# Mutating a minibinder against a biotin/lipoyl attachment domain protein

The target is Biotin/lipoyl attachment domain and Single hybrid motif domain-containing protein.

Target sequence: MTSSTTEISNNIKSFTILSPKPGRIENIKVKKGDLVNEGQELIVIQTMKMQNSLFAIKNGKVKNVNCKVGDTVGEGEILIEIE

Starting binder sequence: SEEEIVREARKAFSDFFSLMAKDAKEAKSFDELISKFKQSIKELKRRIKEYAAHEEAQQFYIQAYLYYKKNLKKAKKLRKAARRGKGGLSDMVQ

All structures and binding outcomes here are computed predictions rather than measurements.

## 1. M20Y+Q63W

Q: How would binding to the target shift if the starting binder, the first parent, took on M20Y+Q63W?

A: It would likely weaken sharply. In the parent, binder M20 rests against target M50, while binder Q63 touches target L54 and F55 and hydrogen-bonds to the F55 backbone. The mutant cannot be placed reliably on the target. The bulky rings may not fit, but neither can be blamed alone. The parent stays.

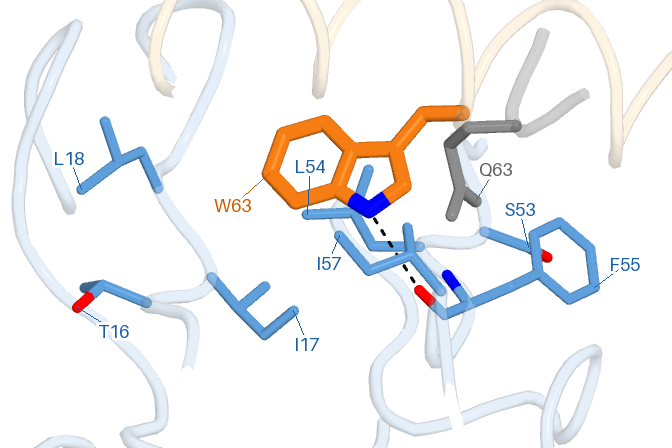
Q63W near target L18, L54 and F55, with the old side chain gray, the new one orange and target residues blue. Only one of the repeated predictions is pictured each time, with dashes for its possible hydrogen bonds; some don't hold up in repeat predictions, and the text doesn't count them.

## 2. S14T+F17I

Q: Where does the S14T+F17I mutant land relative to the parent?

A: Far below it in predicted binding. On helix 1, binder S14 hydrogen-bonds to target E75 and the P20 backbone, and binder F17 lies against target P20, K21, N52 and L54. The mutant has no dependable bound structure. Both replacements branch close to the backbone, which may suit this helix and its packing poorly.

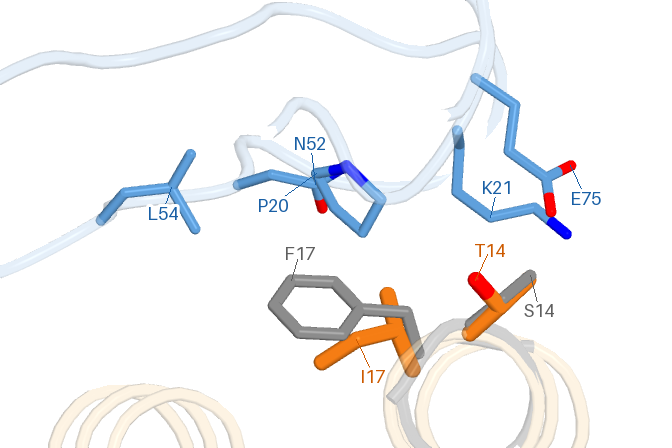
S14T+F17I overlaid on the parent's pose, near target P20, K21, N52, L54 and E75.

## 3. K70S

Q: Would swapping the parent for the K70S mutant improve our hit against the target?

A: Yes, an improvement is predicted. Binder K70, on helix 3, forms a salt bridge with target E41, hydrogen-bonds to target S53 and touches target F55. Serine keeps only the F55 contact. Elsewhere, binder A21 shifts from target K49 to M48, and binder K25 no longer sits near the like-charged target K49. A shorter side chain may let the binder settle more comfortably. This mutant becomes the parent.

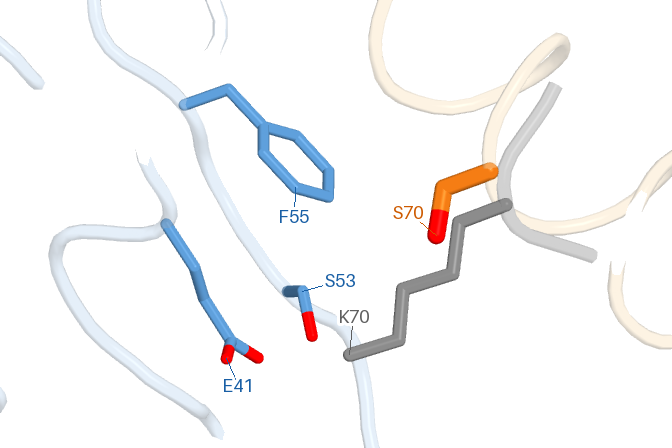
K70S beside target E41, S53 and F55.

## 4. Q63V

Q: With Q63V, does the binder become less sticky toward the target?

A: Yes, it is predicted to be far less sticky. In this parent, binder Q63 hydrogen-bonds to the backbone of target T16 and touches target I57. With valine, no convincing complex emerges. Valine is short and its side chain cannot hydrogen-bond, so glutamine's reach and polar tip probably matter.

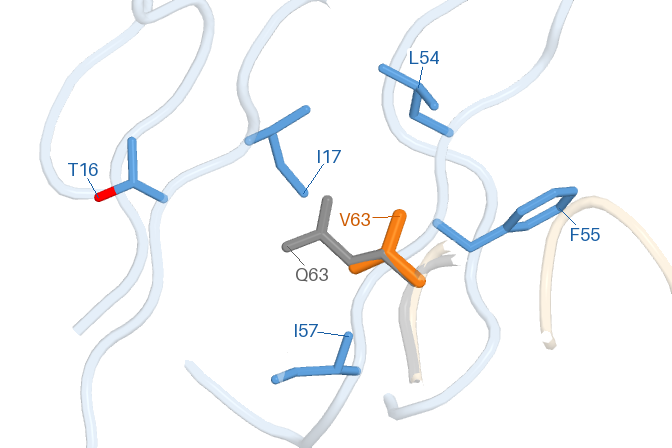
Q63V overlaid on the parent's pose, near target T16, L54, F55 and I57.

## 5. F13Q+Q59E

Q: True or false: relative to the parent, F13Q+Q59E would favor binding to the target.

A: False; predicted binding is about the same. Binder position 13 still touches target P20 without its ring. Binder position 59 trades contacts with target F15 and the T16 backbone for packing against target I57 and a salt bridge to target K58. Gains and losses may cancel, and the parent stays.

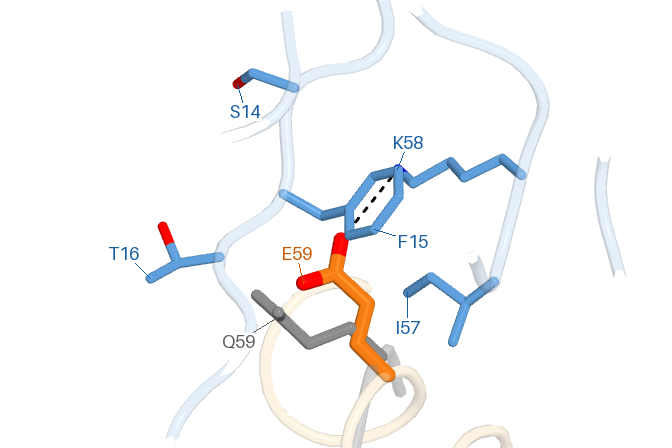
Q59E near target F15, T16, I57 and K58.

## 6. M20S

Q: Is binding to the target enhanced by M20S?

A: No, it is predicted to diminish. Binder M20 leans on target M50, whereas serine makes no lasting contact with the target. Two flexible, nonpolar methionines can mold to each other, and losing that fit is the likely cost.

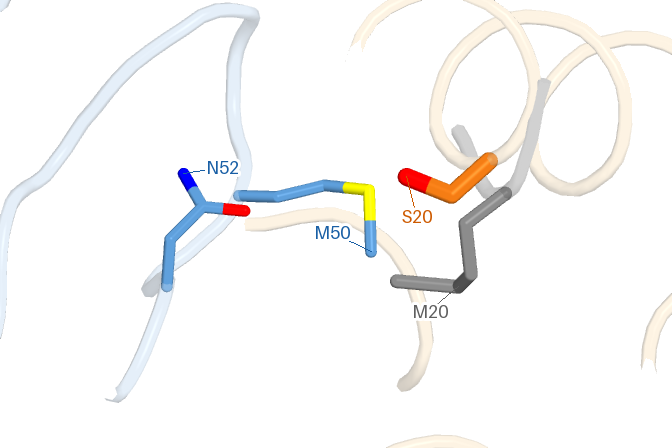
M20S near target M50 and N52.

## 7. Q59F+Q94R

Q: How would binding shift if the binder took on Q59F+Q94R?

A: It would likely weaken greatly. Binder Q59 contacts target F15 and the T16 backbone. The binder's last residue, Q94, hydrogen-bonds to target Q46, pairs backbone to backbone with target K49 and touches target M50. The mutant's placement is too uncertain to read contacts from. Arginine might be repelled by target K49, but the two effects cannot be separated.

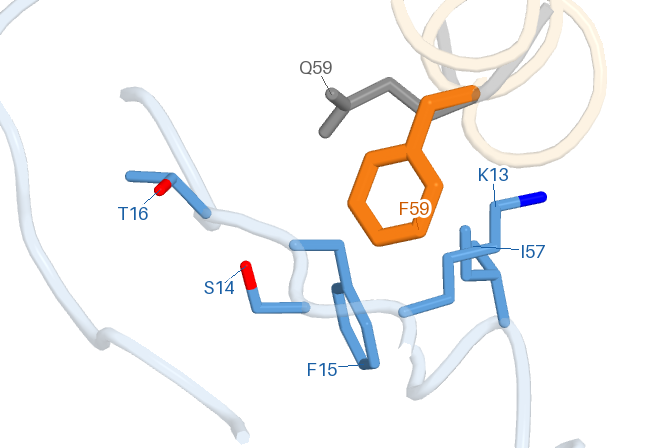
Q59F overlaid on the parent's pose, near target F15, T16 and I57.

## 8. F17I

Q: Where does F17I alone land relative to the parent?

A: Far below it in predicted binding. Binder F17 spans target P20, N52 and L54. Isoleucine reaches only target P20 and K21, and binder Q59 and Q63 lose their hydrogen bonds to the target T16 backbone. The broad ring appears to anchor the interface. Its loss could also explain mutant 2, leaving the effect of S14T unknown.

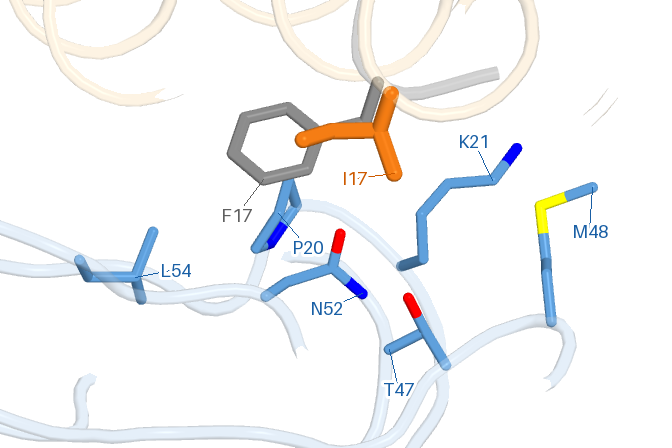
F17I among target P20, K21, N52 and L54.

## 9. R10M

Q: Would swapping the parent for the R10M mutant improve our hit?

A: No, it is predicted to be a lateral change. Binder R10, on helix 1, lies against target L18, which methionine only grazes. Binder Q94 also loses its hydrogen bond to target Q46. Neither contact seems essential, and the parent stays.

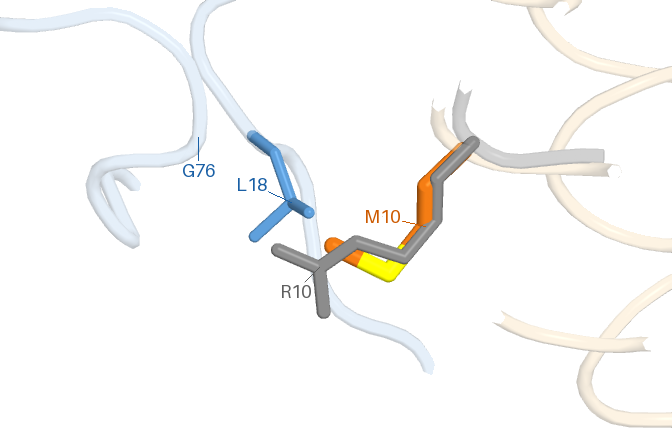
R10M near target L18 and G76.

## 10. F13Y+Y67T

Q: With F13Y+Y67T, does the binder become less sticky toward the target?

A: No, it is predicted to become much stickier. Binder Y13 keeps phenylalanine's contact with target P20, and also touches target L18 and hydrogen-bonds to its backbone. On helix 3, binder T67 stays against target N52 but exchanges tyrosine's hydrogen bond to that residue for one to the target S53 backbone. Binder Q63 moves back to target L54 and the F55 backbone. Well-placed hydroxyls may suit the exposed backbone of these strands, though this pair does not show which matters more. Both mutations join K70S in the new parent.

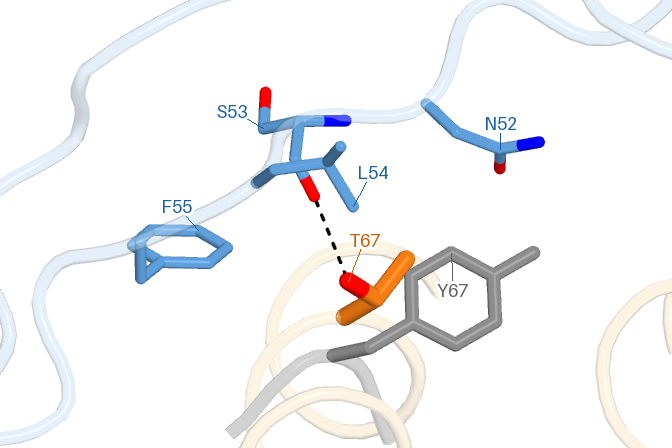
Y67T beside target N52, S53, L54 and F55.

## 11. T67L+S70M

Q: True or false: relative to the parent, T67L+S70M would favor binding.

A: False; it is expected to disfavor binding strongly. Binder L67 touches target N52 and L54 but lacks threonine's hydrogen bond to the target S53 backbone. Binder M70 touches target F55, as serine does. On helix 1, binder F17 loses target L54 and binder M20 loses target M50. The missing hydroxyl, the added bulk or both may unseat the binder.

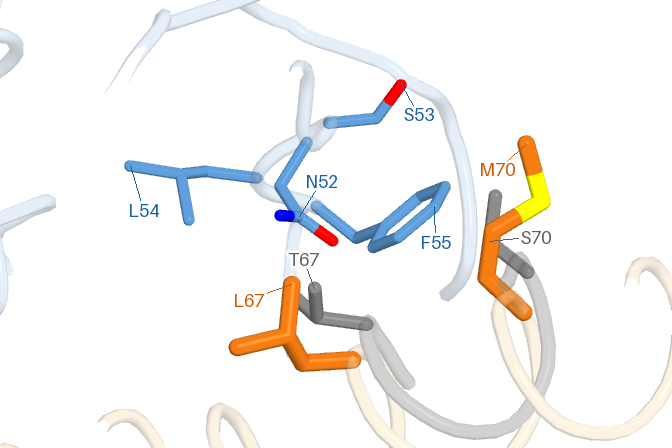
T67L+S70M beside target N52, S53, L54 and F55.

## 12. Y13L+A21F

Q: Is binding enhanced by Y13L+A21F?

A: No, computed binding is diminished. Binder L13 keeps target P20 but loses tyrosine's packing and hydrogen bond with target L18. Binder F21 extends alanine's contact with target M48 to target M50, which binder M20 no longer touches. The ring may displace a useful methionine contact, although either mutation could contribute.

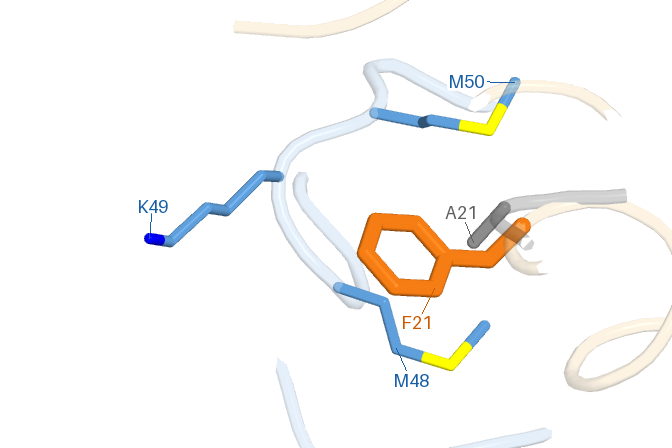
A21F near target M48, K49 and M50.

## 13. E55P+K77R

Q: How would binding shift if the binder took on E55P+K77R?

A: It would probably not shift. Binder position 55 touches target I12 as either glutamate or proline, and binder position 77 has no persistent target contact before or after. Proline may be tolerated because it sits near the start of helix 3, where it disrupts little.

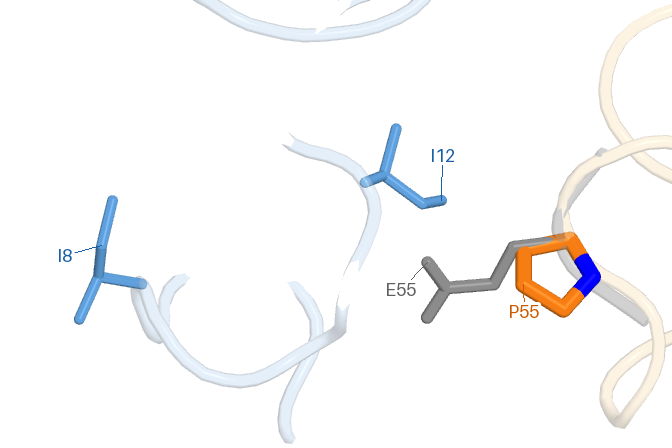
E55P near target I8 and I12.

## 14. E55Y

Q: Where does the E55Y mutant land relative to the parent?

A: On par in predicted binding. Binder E55 touches target I12, while tyrosine finds no stable partner on the target. The I12 contact therefore seems to contribute little.

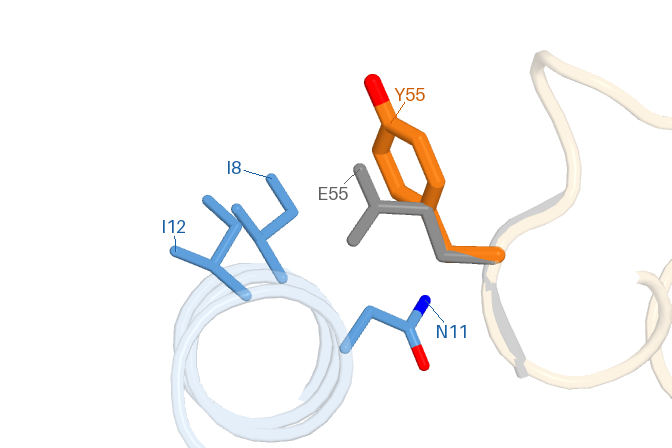
E55Y near target I8, N11 and I12.

## 15. E56K

Q: Would swapping the parent for the E56K mutant improve our hit?

A: No, the prediction is a lateral change. Binder E56 only brushes target I12, and lysine holds no contact with the target. This part of helix 3 is probably too peripheral for a charge reversal to matter.

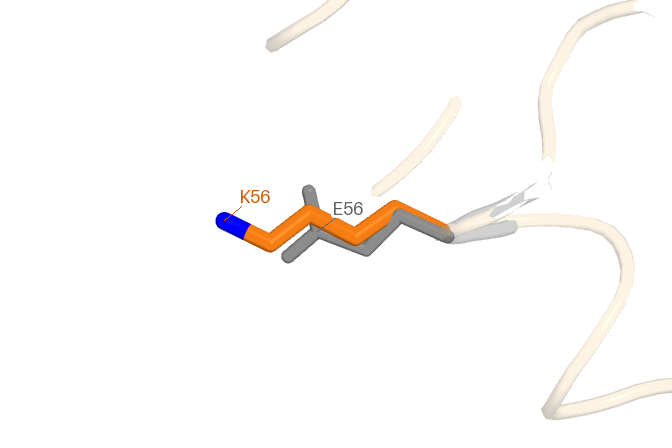
E56K, with no target residue close enough to be drawn.

## 16. E55R

Q: With E55R, does the binder become less sticky toward the target?

A: No, it is modelled as about equally sticky. Arginine keeps glutamate's contact with target I12, suggesting that charge matters little here. Farther along the helix, binder K74 gains a hydrogen bond to the target Q51 backbone without evident benefit.

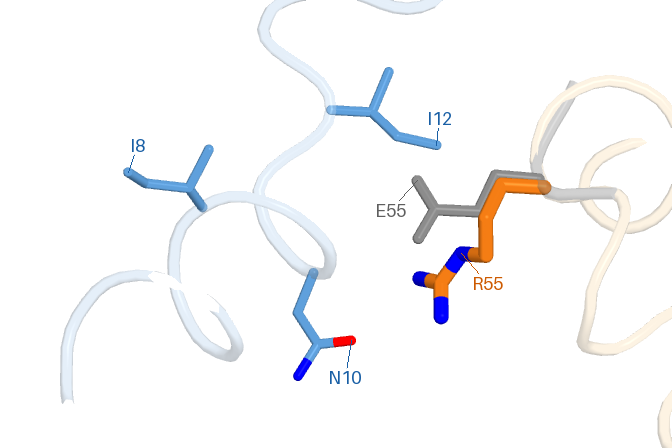
E55R near target I8, N10 and I12.

## 17. N71R

Q: True or false: relative to the parent, N71R would favor binding.

A: False; it is predicted to disfavor binding. Binder N71, on helix 3, hydrogen-bonds to target N52. Arginine instead reaches target M50 and bonds to the target Q51 backbone, while binder S18 loses touch with target M48. The short link between two amides is apparently worth more than the contacts of a long, flexible side chain.

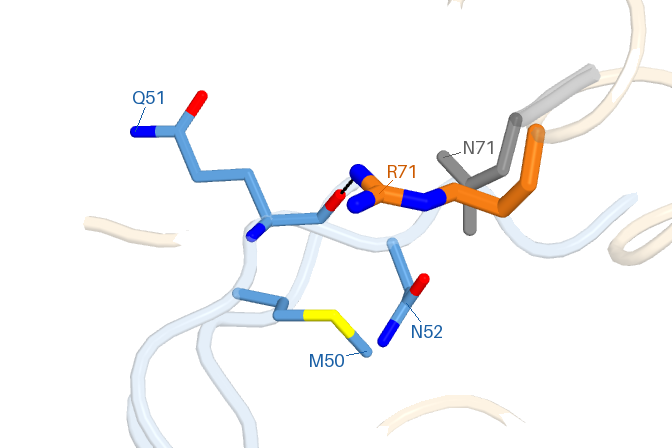
N71R near target M50, Q51 and N52.

## 18. Q59Y+L66F

Q: Is binding enhanced by Q59Y+L66F?

A: No, predicted binding is essentially unaltered. Binder Y59 keeps target I57 and adds target F15 and K58, hydrogen-bonding to the latter. Binder F66 keeps target F55 and I57 and adds target E38 and G39. Both rings find room, but the contacts do not explain why the extra packing brings no gain.

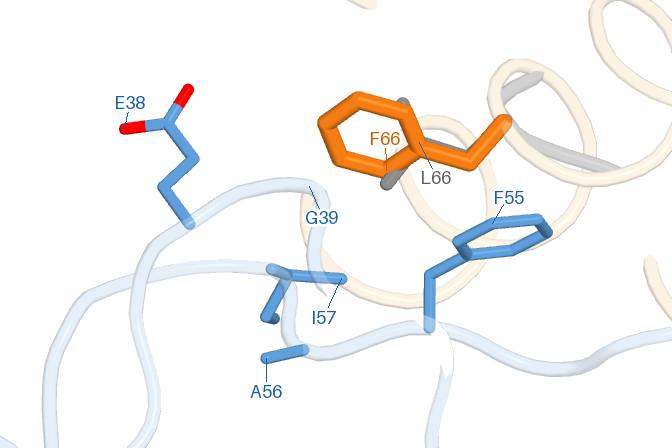
L66F near target E38, G39, F55 and I57.

## 19. Y13S+Q59E

Q: How would binding shift if the binder took on Y13S+Q59E?

A: It would probably stay about the same. Binder S13 gives up tyrosine's contacts with target L18 and P20, while binder E59 keeps target I57 and gains a salt bridge to target K58. Either the bridge offsets the loss, or Y13 matters less than its contacts suggest. The parent stays.

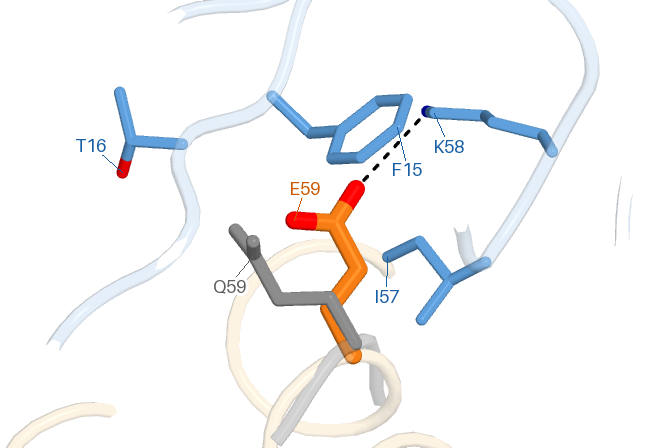
Q59E beside target F15, T16, I57 and K58.

## The best design and what the target wants

Mutant 10, carrying F13Y+Y67T+K70S, ranks best overall. It is predicted to bind far better than the start, with a confidently modelled interface.

Final binder sequence: SEEEIVREARKAYSDFFSLMAKDAKEAKSFDELISKFKQSIKELKRRIKEYAAHEEAQQFYIQAYLTYKSNLKKAKKLRKAARRGKGGLSDMVQ

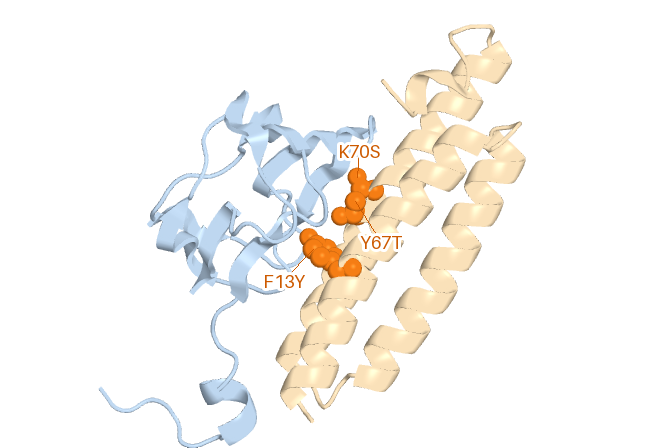
The whole final complex, with the target pale blue, the binder pale orange and side chains that differ from the start as orange spheres.

On binder helix 1, the predictions favor a broad aromatic ring at position 17, spanning target P20, N52 and L54, and a long nonpolar side chain such as methionine at 20, against target M50. Tyrosine at binder position 13 reaches the target L18 backbone, though its individual value is unresolved.

On binder helix 3, they favor polar side chains sized to fit the target strand from N52 to F55. These are glutamine at 63 and threonine at 67 for backbone hydrogen bonds, a small serine at 70, and asparagine at 71 to pair with target N52. The evidence for T67 comes only from paired mutations. Binder positions 10, 55, 56 and 77 tolerate the changes tried, and extra aromatic contacts from 59 and 66 bring no predicted gain.

The predictions argue against shrinking binder F17, M20 or Q63, and against long, positively charged side chains at 70 or 71. They also disfavor the pairs that put bulkier residues at 20 and 63, at 67 and 70, or at 59 and 94, as well as Y13L+A21F. Overall, they favor preserving the packing of helix 1 and the close polar fit of helix 3 over simply adding contacts.